# Substitutions in a nanobody directed against a TetR family transcription regulator

The target was a TetR family transcription regulator from Halomonadaceae.

Target sequence: MSSTTTPALRRVLNAAVVQFARHGYEGASLSRIAADAGIRKASLYSHVKSKDELFLAVFEDALEVEARFAHECFEAPEPTLPGLRYCESLLARYADSDHFRFLLRTSYIPPESLFHELQEGYEGYMQQLLMDFTAALRRHVGGGLADQDAEVMGHAYMGLVDSLHVALIYIGQERFEARVDALERLMNESIERLVAGARHD

Starting nanobody (VHH), numbered sequentially along the chain: EVQLVESGGGVVQPGGSLRLSCVASRIGPFAFSMAWYRQTPGNQRDWLATIKILDYTDYADSVKGRFTVSRDNAKNTVYLQMNSLRPEDTALYYCRDLFRQYWGQGTLVTVSS

Nothing was measured experimentally; all structures and effects on binding were computational predictions.

## Y102H

Binder Tyr102, in CDR3, had no consistent contact with the target. With Y102H in place, the binder was predicted to bind about as readily as before. Histidine also stayed out of contact, which probably explains the tolerance, although binder Lys52 no longer rested against target Glu60. The starting design remained the reference, the best design so far and the parent of the next variant.

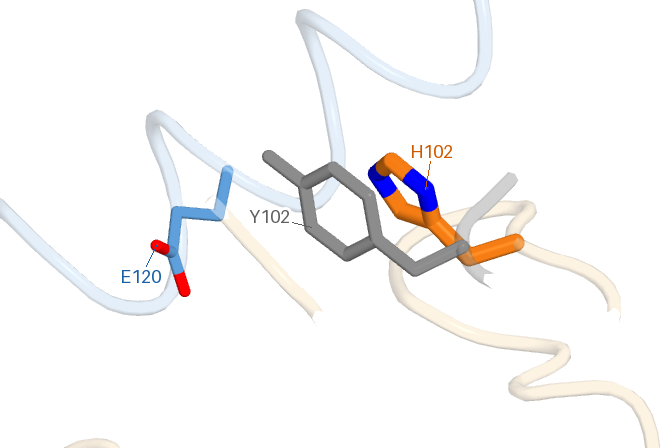
Y102H and target Glu120, with the old side chain in gray, the new one in orange and the target residue in blue. In every panel, a dashed line is a polar contact in that particular model; the discussion ignores those that don't recur across predictions.

## F30L

Binder Phe30, in CDR1, lay against target Leu56 and Glu117. For the F30L variant, predicted binding was weaker than that of the reference. Leucine kept neither contact, suggesting that the larger aromatic ring was needed to reach this surface. Binder Lys52 also lost its packing with target Glu60, and binder Thr57 its backbone hydrogen bond with target Ser3. Phe30 was retained.

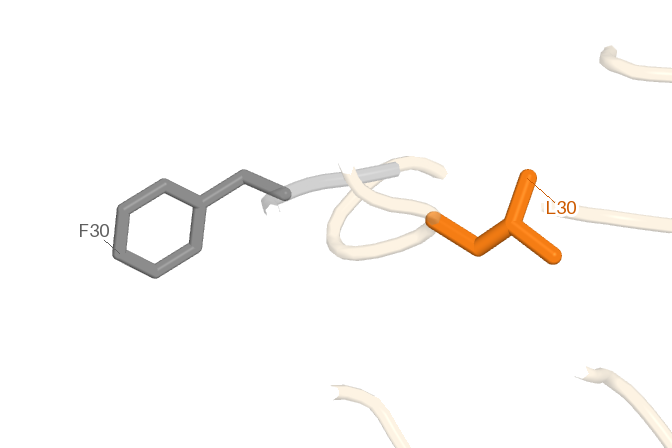
F30L, with the old binder laid onto the new pose and no target residue near enough to draw.

## S33G

Binder Ser33, in CDR1, formed a hydrogen bond to target Glu60. The computed consequence of S33G for complex formation was a gain. Gly33 bonded to the same glutamate through its backbone, so removing the side chain may have let the main chain approach the carboxylate more favorably. This variant became the reference.

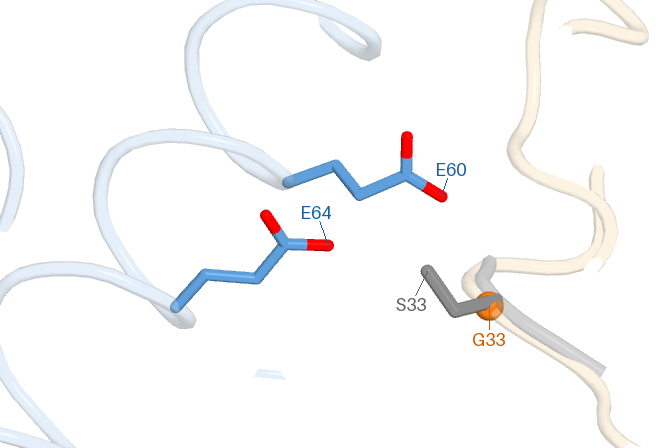
S33G with target Glu60 and Glu64.

## K52D

Binder Lys52, in CDR2, rested against target Glu60 and formed a salt bridge with Glu64. K52D was predicted to render the binder far less potent at binding than the reference. The variant could not be placed reliably on the target and was discarded. Aspartate presumably both removed the salt bridge and brought a negative charge near the acidic pair.

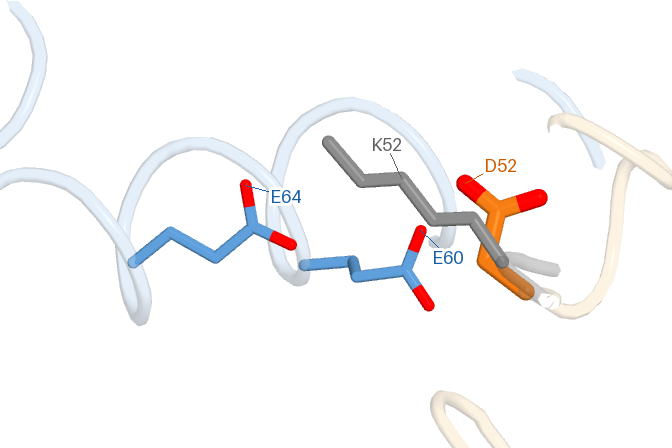
K52D laid onto the earlier design's pose, with target Glu60 and Glu64.

## R26F

Binder Arg26, in CDR1, only grazed target Glu120. The R26F variant was expected to bind less tightly than the reference. Phenylalanine found no lasting contact. So marginal an interaction explains little, although loss of a positive charge near an acidic surface may have mattered. Arg26 was kept.

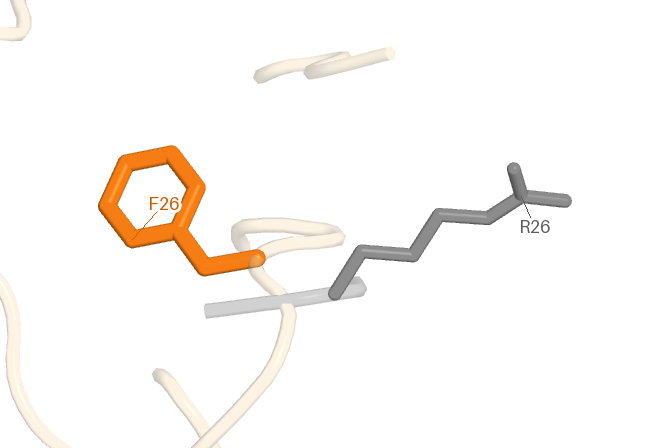
R26F, with no target residue near enough to draw.

## I53F and L54Q

In CDR2, binder Ile53 lay against target Leu56, Ala57 and Glu60, with a backbone hydrogen bond to Glu60. Binder Leu54 sat among target Leu9, Val48, Glu53 and Ala57. Carrying I53F and L54Q, the binder was predicted to bind far less readily. No dependable binding geometry emerged, and the pair was dropped. A bulky ring or a polar amide could each have disturbed this largely hydrophobic patch, but their effects were not separated.

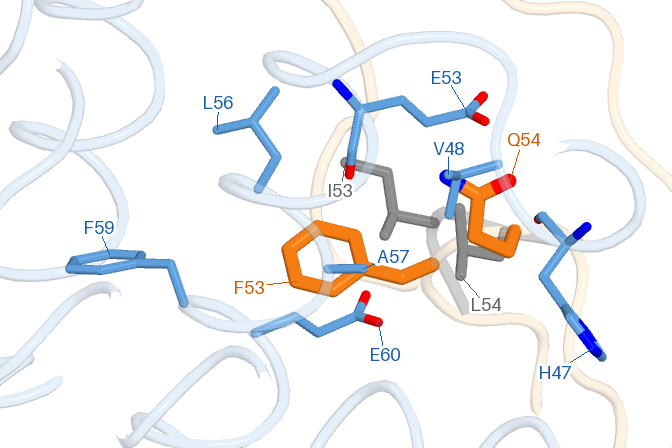
I53F and L54Q laid onto the earlier design's pose, with target residues including Val48, Glu53, Leu56, Ala57 and Glu60.

## I53E

Here binder Ile53, the partner of target Leu56, Ala57 and Glu60, was replaced alone. Modelled binding of the I53E variant was far weaker than that of the reference. Its position on the target was uncertain. Glutamate probably sacrificed nonpolar packing while being repelled by target Glu60, and isoleucine stayed.

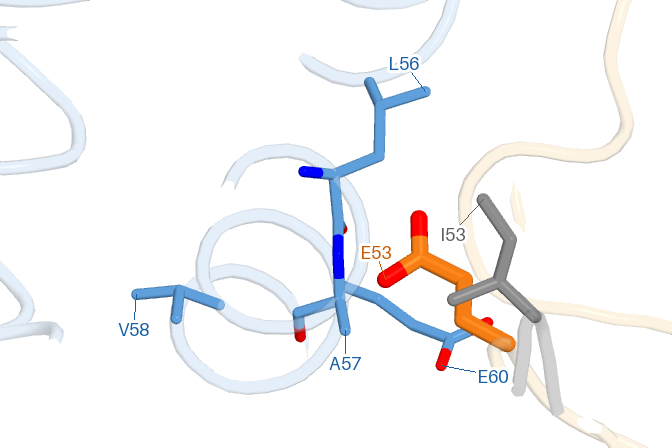
I53E laid onto the earlier design's pose, with target Leu56, Ala57, Val58 and Glu60.

## D55E

Binder Asp55, in CDR2, made backbone hydrogen bonds with target Ser2 and Ser3. D55E made essentially no difference to computed complex formation. The glutamate held no persistent contact, suggesting that these bonds to the target's N-terminal loop contributed little. The reference was unchanged.

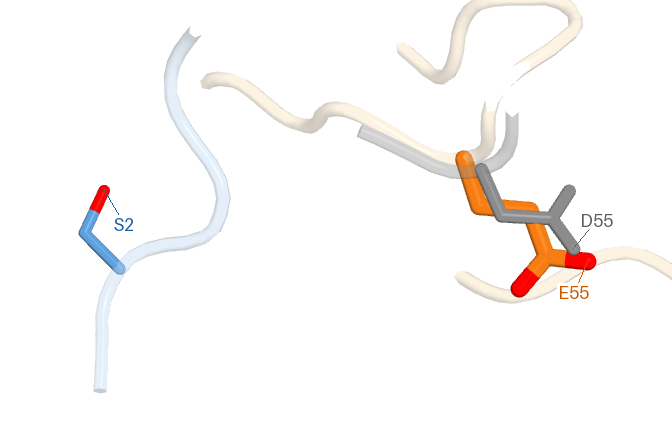
D55E with target Ser2.

## F30L and L54F

In the reference, binder Phe30 touched target Leu56, and binder Leu54 touched target Leu9, Val48, Glu53 and Ala57. Together, F30L and L54F were predicted to leave the binder far less potent at binding. The complex could not be modelled with confidence, and neither substitution was kept. F30L alone had caused a smaller predicted loss in the starting design, so crowding by the ring at position 54 plausibly added to the effect.

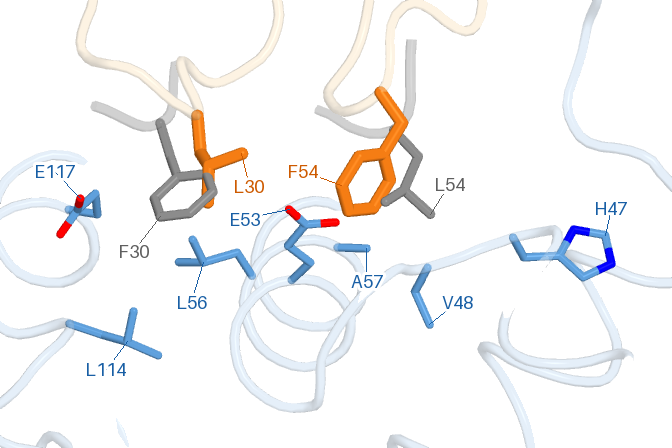
L54F and F30L with target residues including Val48, Glu53, Leu56, Ala57 and Glu117.

## Q101H

Binder Gln101, in CDR3, made only glancing contact with target Gln128. The Q101H variant was expected to bind more tightly than the reference. Histidine formed a hydrogen bond to the backbone of target Gly124 and lay against Gly124, Gln127, Gln128 and Met131. Glycine leaves a helix backbone exposed, which probably suited a flat ring able to both pack and hydrogen-bond. Q101H joined S33G in the new reference.

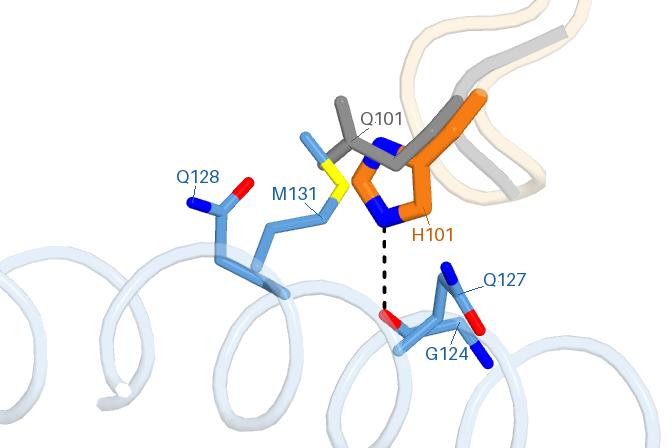
Q101H with target Gly124, Gln127, Gln128 and Met131.

## A31L

Binder Ala31, in CDR1, touched target Glu117. With A31L, the binder was predicted to bind much as before. Leucine made no sustained contact, and binder Phe32 lost its contact with target Gly121. Both interactions thus appeared dispensable, but the substitution was not carried forward.

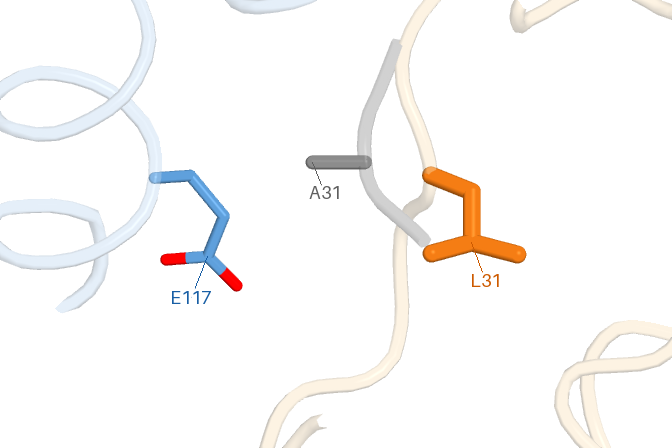
A31L with target Glu117.

## K52N

Binder Lys52 lay along target Glu60 and Glu64, forming a salt bridge with the latter. For the K52N variant, predicted binding was far weaker than that of the reference. No reliable placement was found, and lysine was kept. Because asparagine is neutral, repulsion alone seemed insufficient to explain the sensitivity of this position; the charge or reach of lysine probably mattered in itself.

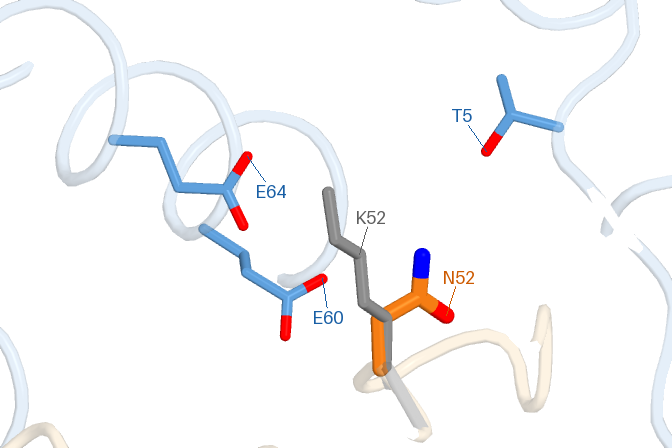
K52N laid onto the earlier design's pose, with target Thr5, Glu60 and Glu64.

## L54D

Binder Leu54 occupied the patch formed by target Leu9, Val48, Glu53 and Ala57. The computed consequence of L54D was a large loss in complex formation. The variant had no well-defined bound arrangement and was set aside. A carboxylate would likely be costly to bury among nonpolar side chains, especially beside target Glu53.

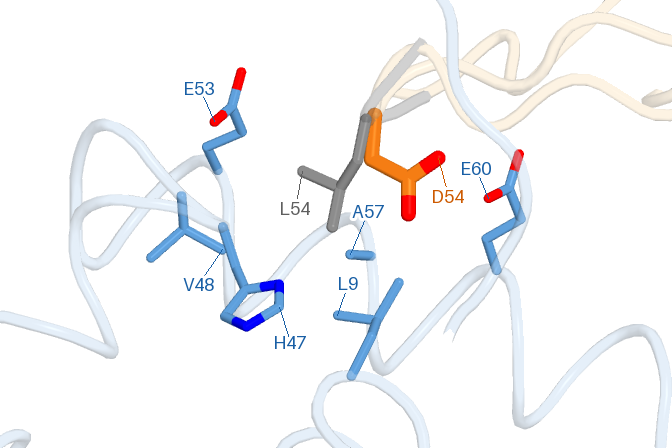
L54D laid onto the earlier design's pose, with target residues including Leu9, Val48, Glu53 and Ala57.

## K52L

K52L put a nonpolar side chain in place of the binder lysine that contacted target Glu60 and Glu64. It was predicted to make the binder far less potent at binding than the reference. The binder adopted a different pose, in which Leu52 had no stable target contact. Acidic, neutral polar and hydrophobic replacements had now all been disfavored, consistent with a need for a long, positively charged side chain. Lys52 remained.

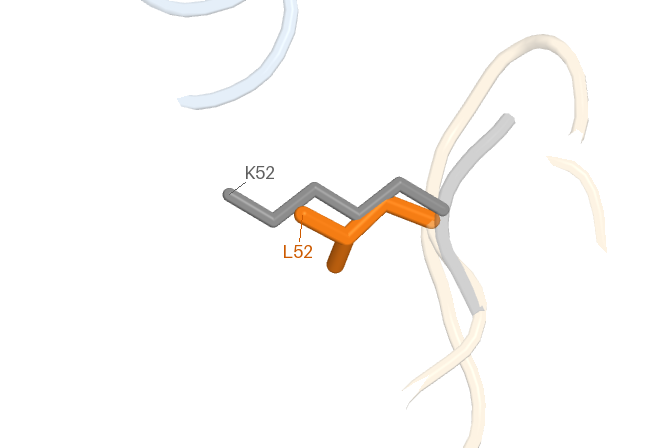
K52L, with the old binder laid onto the new pose and no target residue near enough to draw.

## F32K and T57N

Binder Phe32, in CDR1, contacted target Leu56, Phe59, Glu60, Glu117 and Gly121. Binder Thr57, in CDR2, shared a main-chain hydrogen bond with target Ser3. The variant with F32K and T57N was expected to bind far less tightly than the reference.

The pose shifted, leaving Lys32 against only target Glu117 and the Asn57 backbone bonded to target Thr4. Binder Trp47 and Asp58 gained contacts with target Met1 and Ser3, respectively, while binder Ile53 lost target Ala57 and binder Phe99 lost target Glu64. Loss of aromatic packing was a plausible cause, although neither substitution was tested alone. Both were discarded.

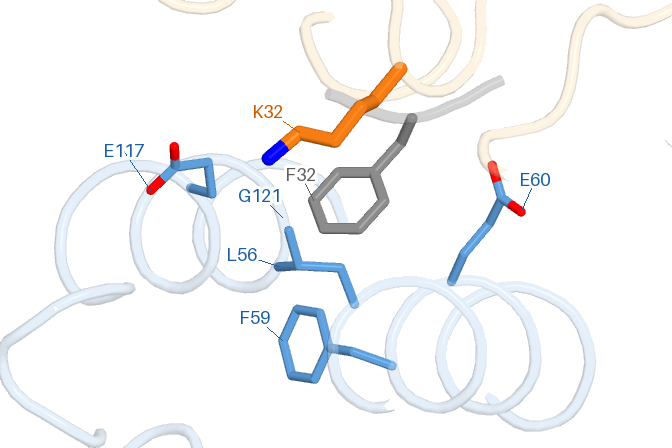
F32K with target Leu56, Phe59, Glu60, Glu117 and Gly121.

## Y56N and L98I

Binder Tyr56, in CDR2, lay against target Ser3, Thr4, Thr5 and Leu9 and hydrogen-bonded to His47. Binder Leu98, in CDR3, had no regular target contact. Bearing Y56N and L98I, the binder was predicted to bind more readily. Asn56 only brushed target Thr4, Thr5 and Leu9, Ile98 made no lasting contact, and binder Phe30 gained packing with target Glu53. These contacts did not clearly explain the gain, nor could it be assigned to either substitution. Both entered the reference.

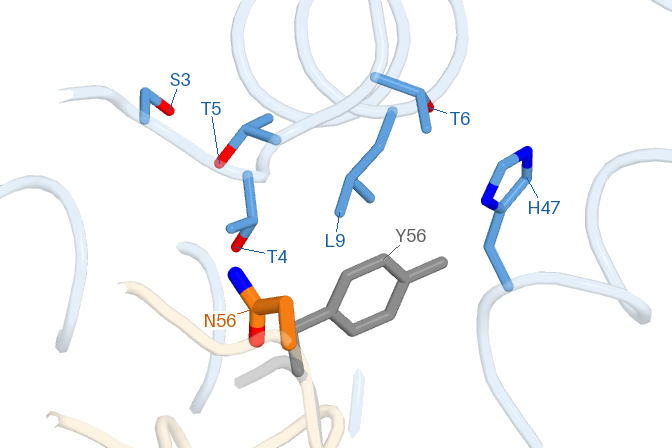
Y56N with target Ser3, Thr4, Thr5, Thr6, Leu9 and His47.

## M34I and R100G

Binder Met34, in CDR1, had no persistent target contact, whereas binder Arg100, in CDR3, formed a salt bridge with target Glu120. With M34I and R100G, predicted binding was on par with that of the reference. Neither new residue engaged the target steadily. Binder Ala31 and Ile98 gained contacts with target Glu117 and Glu60, respectively, while binder Phe30 lost target Glu53 and Leu56. The salt bridge may have been dispensable, or its loss offset by the other changes. The pair was not adopted.

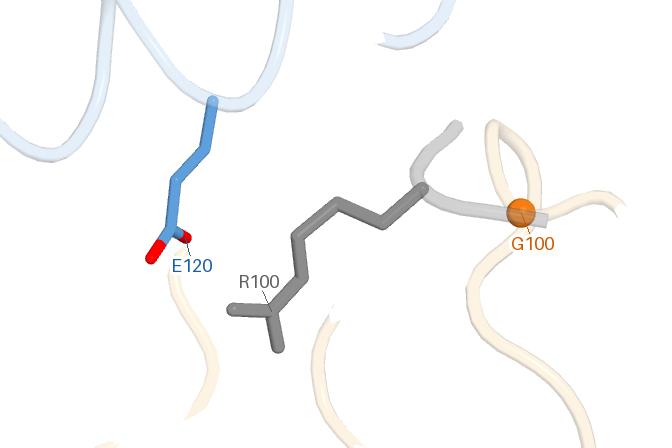
R100G with target Glu120.

## Combined substitutions: S33G, Y56N, L98I and Q101H

The best design overall carried S33G, Y56N, L98I and Q101H. It was predicted to bind far better than the starting nanobody, and its interface was modelled with confidence.

Final sequence: EVQLVESGGGVVQPGGSLRLSCVASRIGPFAFGMAWYRQTPGNQRDWLATIKILDNTDYADSVKGRFTVSRDNAKNTVYLQMNSLRPEDTALYYCRDIFRHYWGQGTLVTVSS

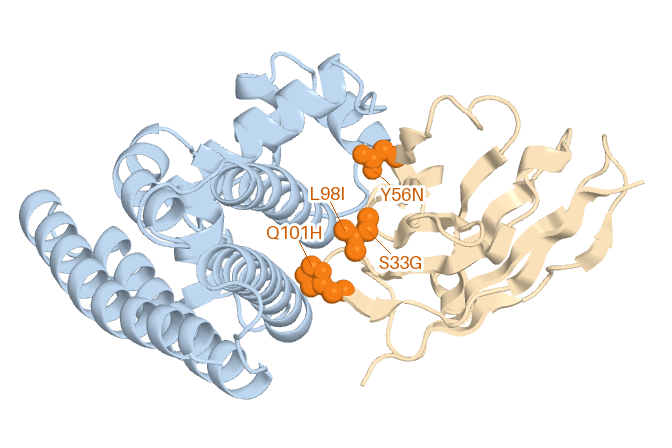
The whole final complex, with the target in pale blue, the binder in pale orange and side chains that differ from the start as orange spheres.

The predictions favored a binder anchored by CDR2, with a long, positive side chain at position 52 pairing with target Glu64. Beside it, aliphatic Ile53 and Leu54 covered the patch around target Leu9, Val48, Leu56 and Ala57. In CDR1, they favored aromatic Phe30 and probably Phe32 against target Leu56, and glycine at position 33 offering its backbone to target Glu60. In CDR3, histidine at position 101 suited the target helix from Gly124 to Met131. Binder Phe99 contacted target Glu60, Leu63 and Glu64 but was never varied.

Binder Arg26, which formed a salt bridge with target Glu120 in the final design, was preferred to phenylalanine, whereas contacts with the target's N-terminal loop appeared less important. The changes to avoid, on these predictions, were replacing binder Lys52, putting acidic residues at positions 53 or 54, and exchanging Phe30 for leucine. Paired substitutions also cautioned, less conclusively, against aromatic bulk at positions 53 and 54 and lysine at position 32.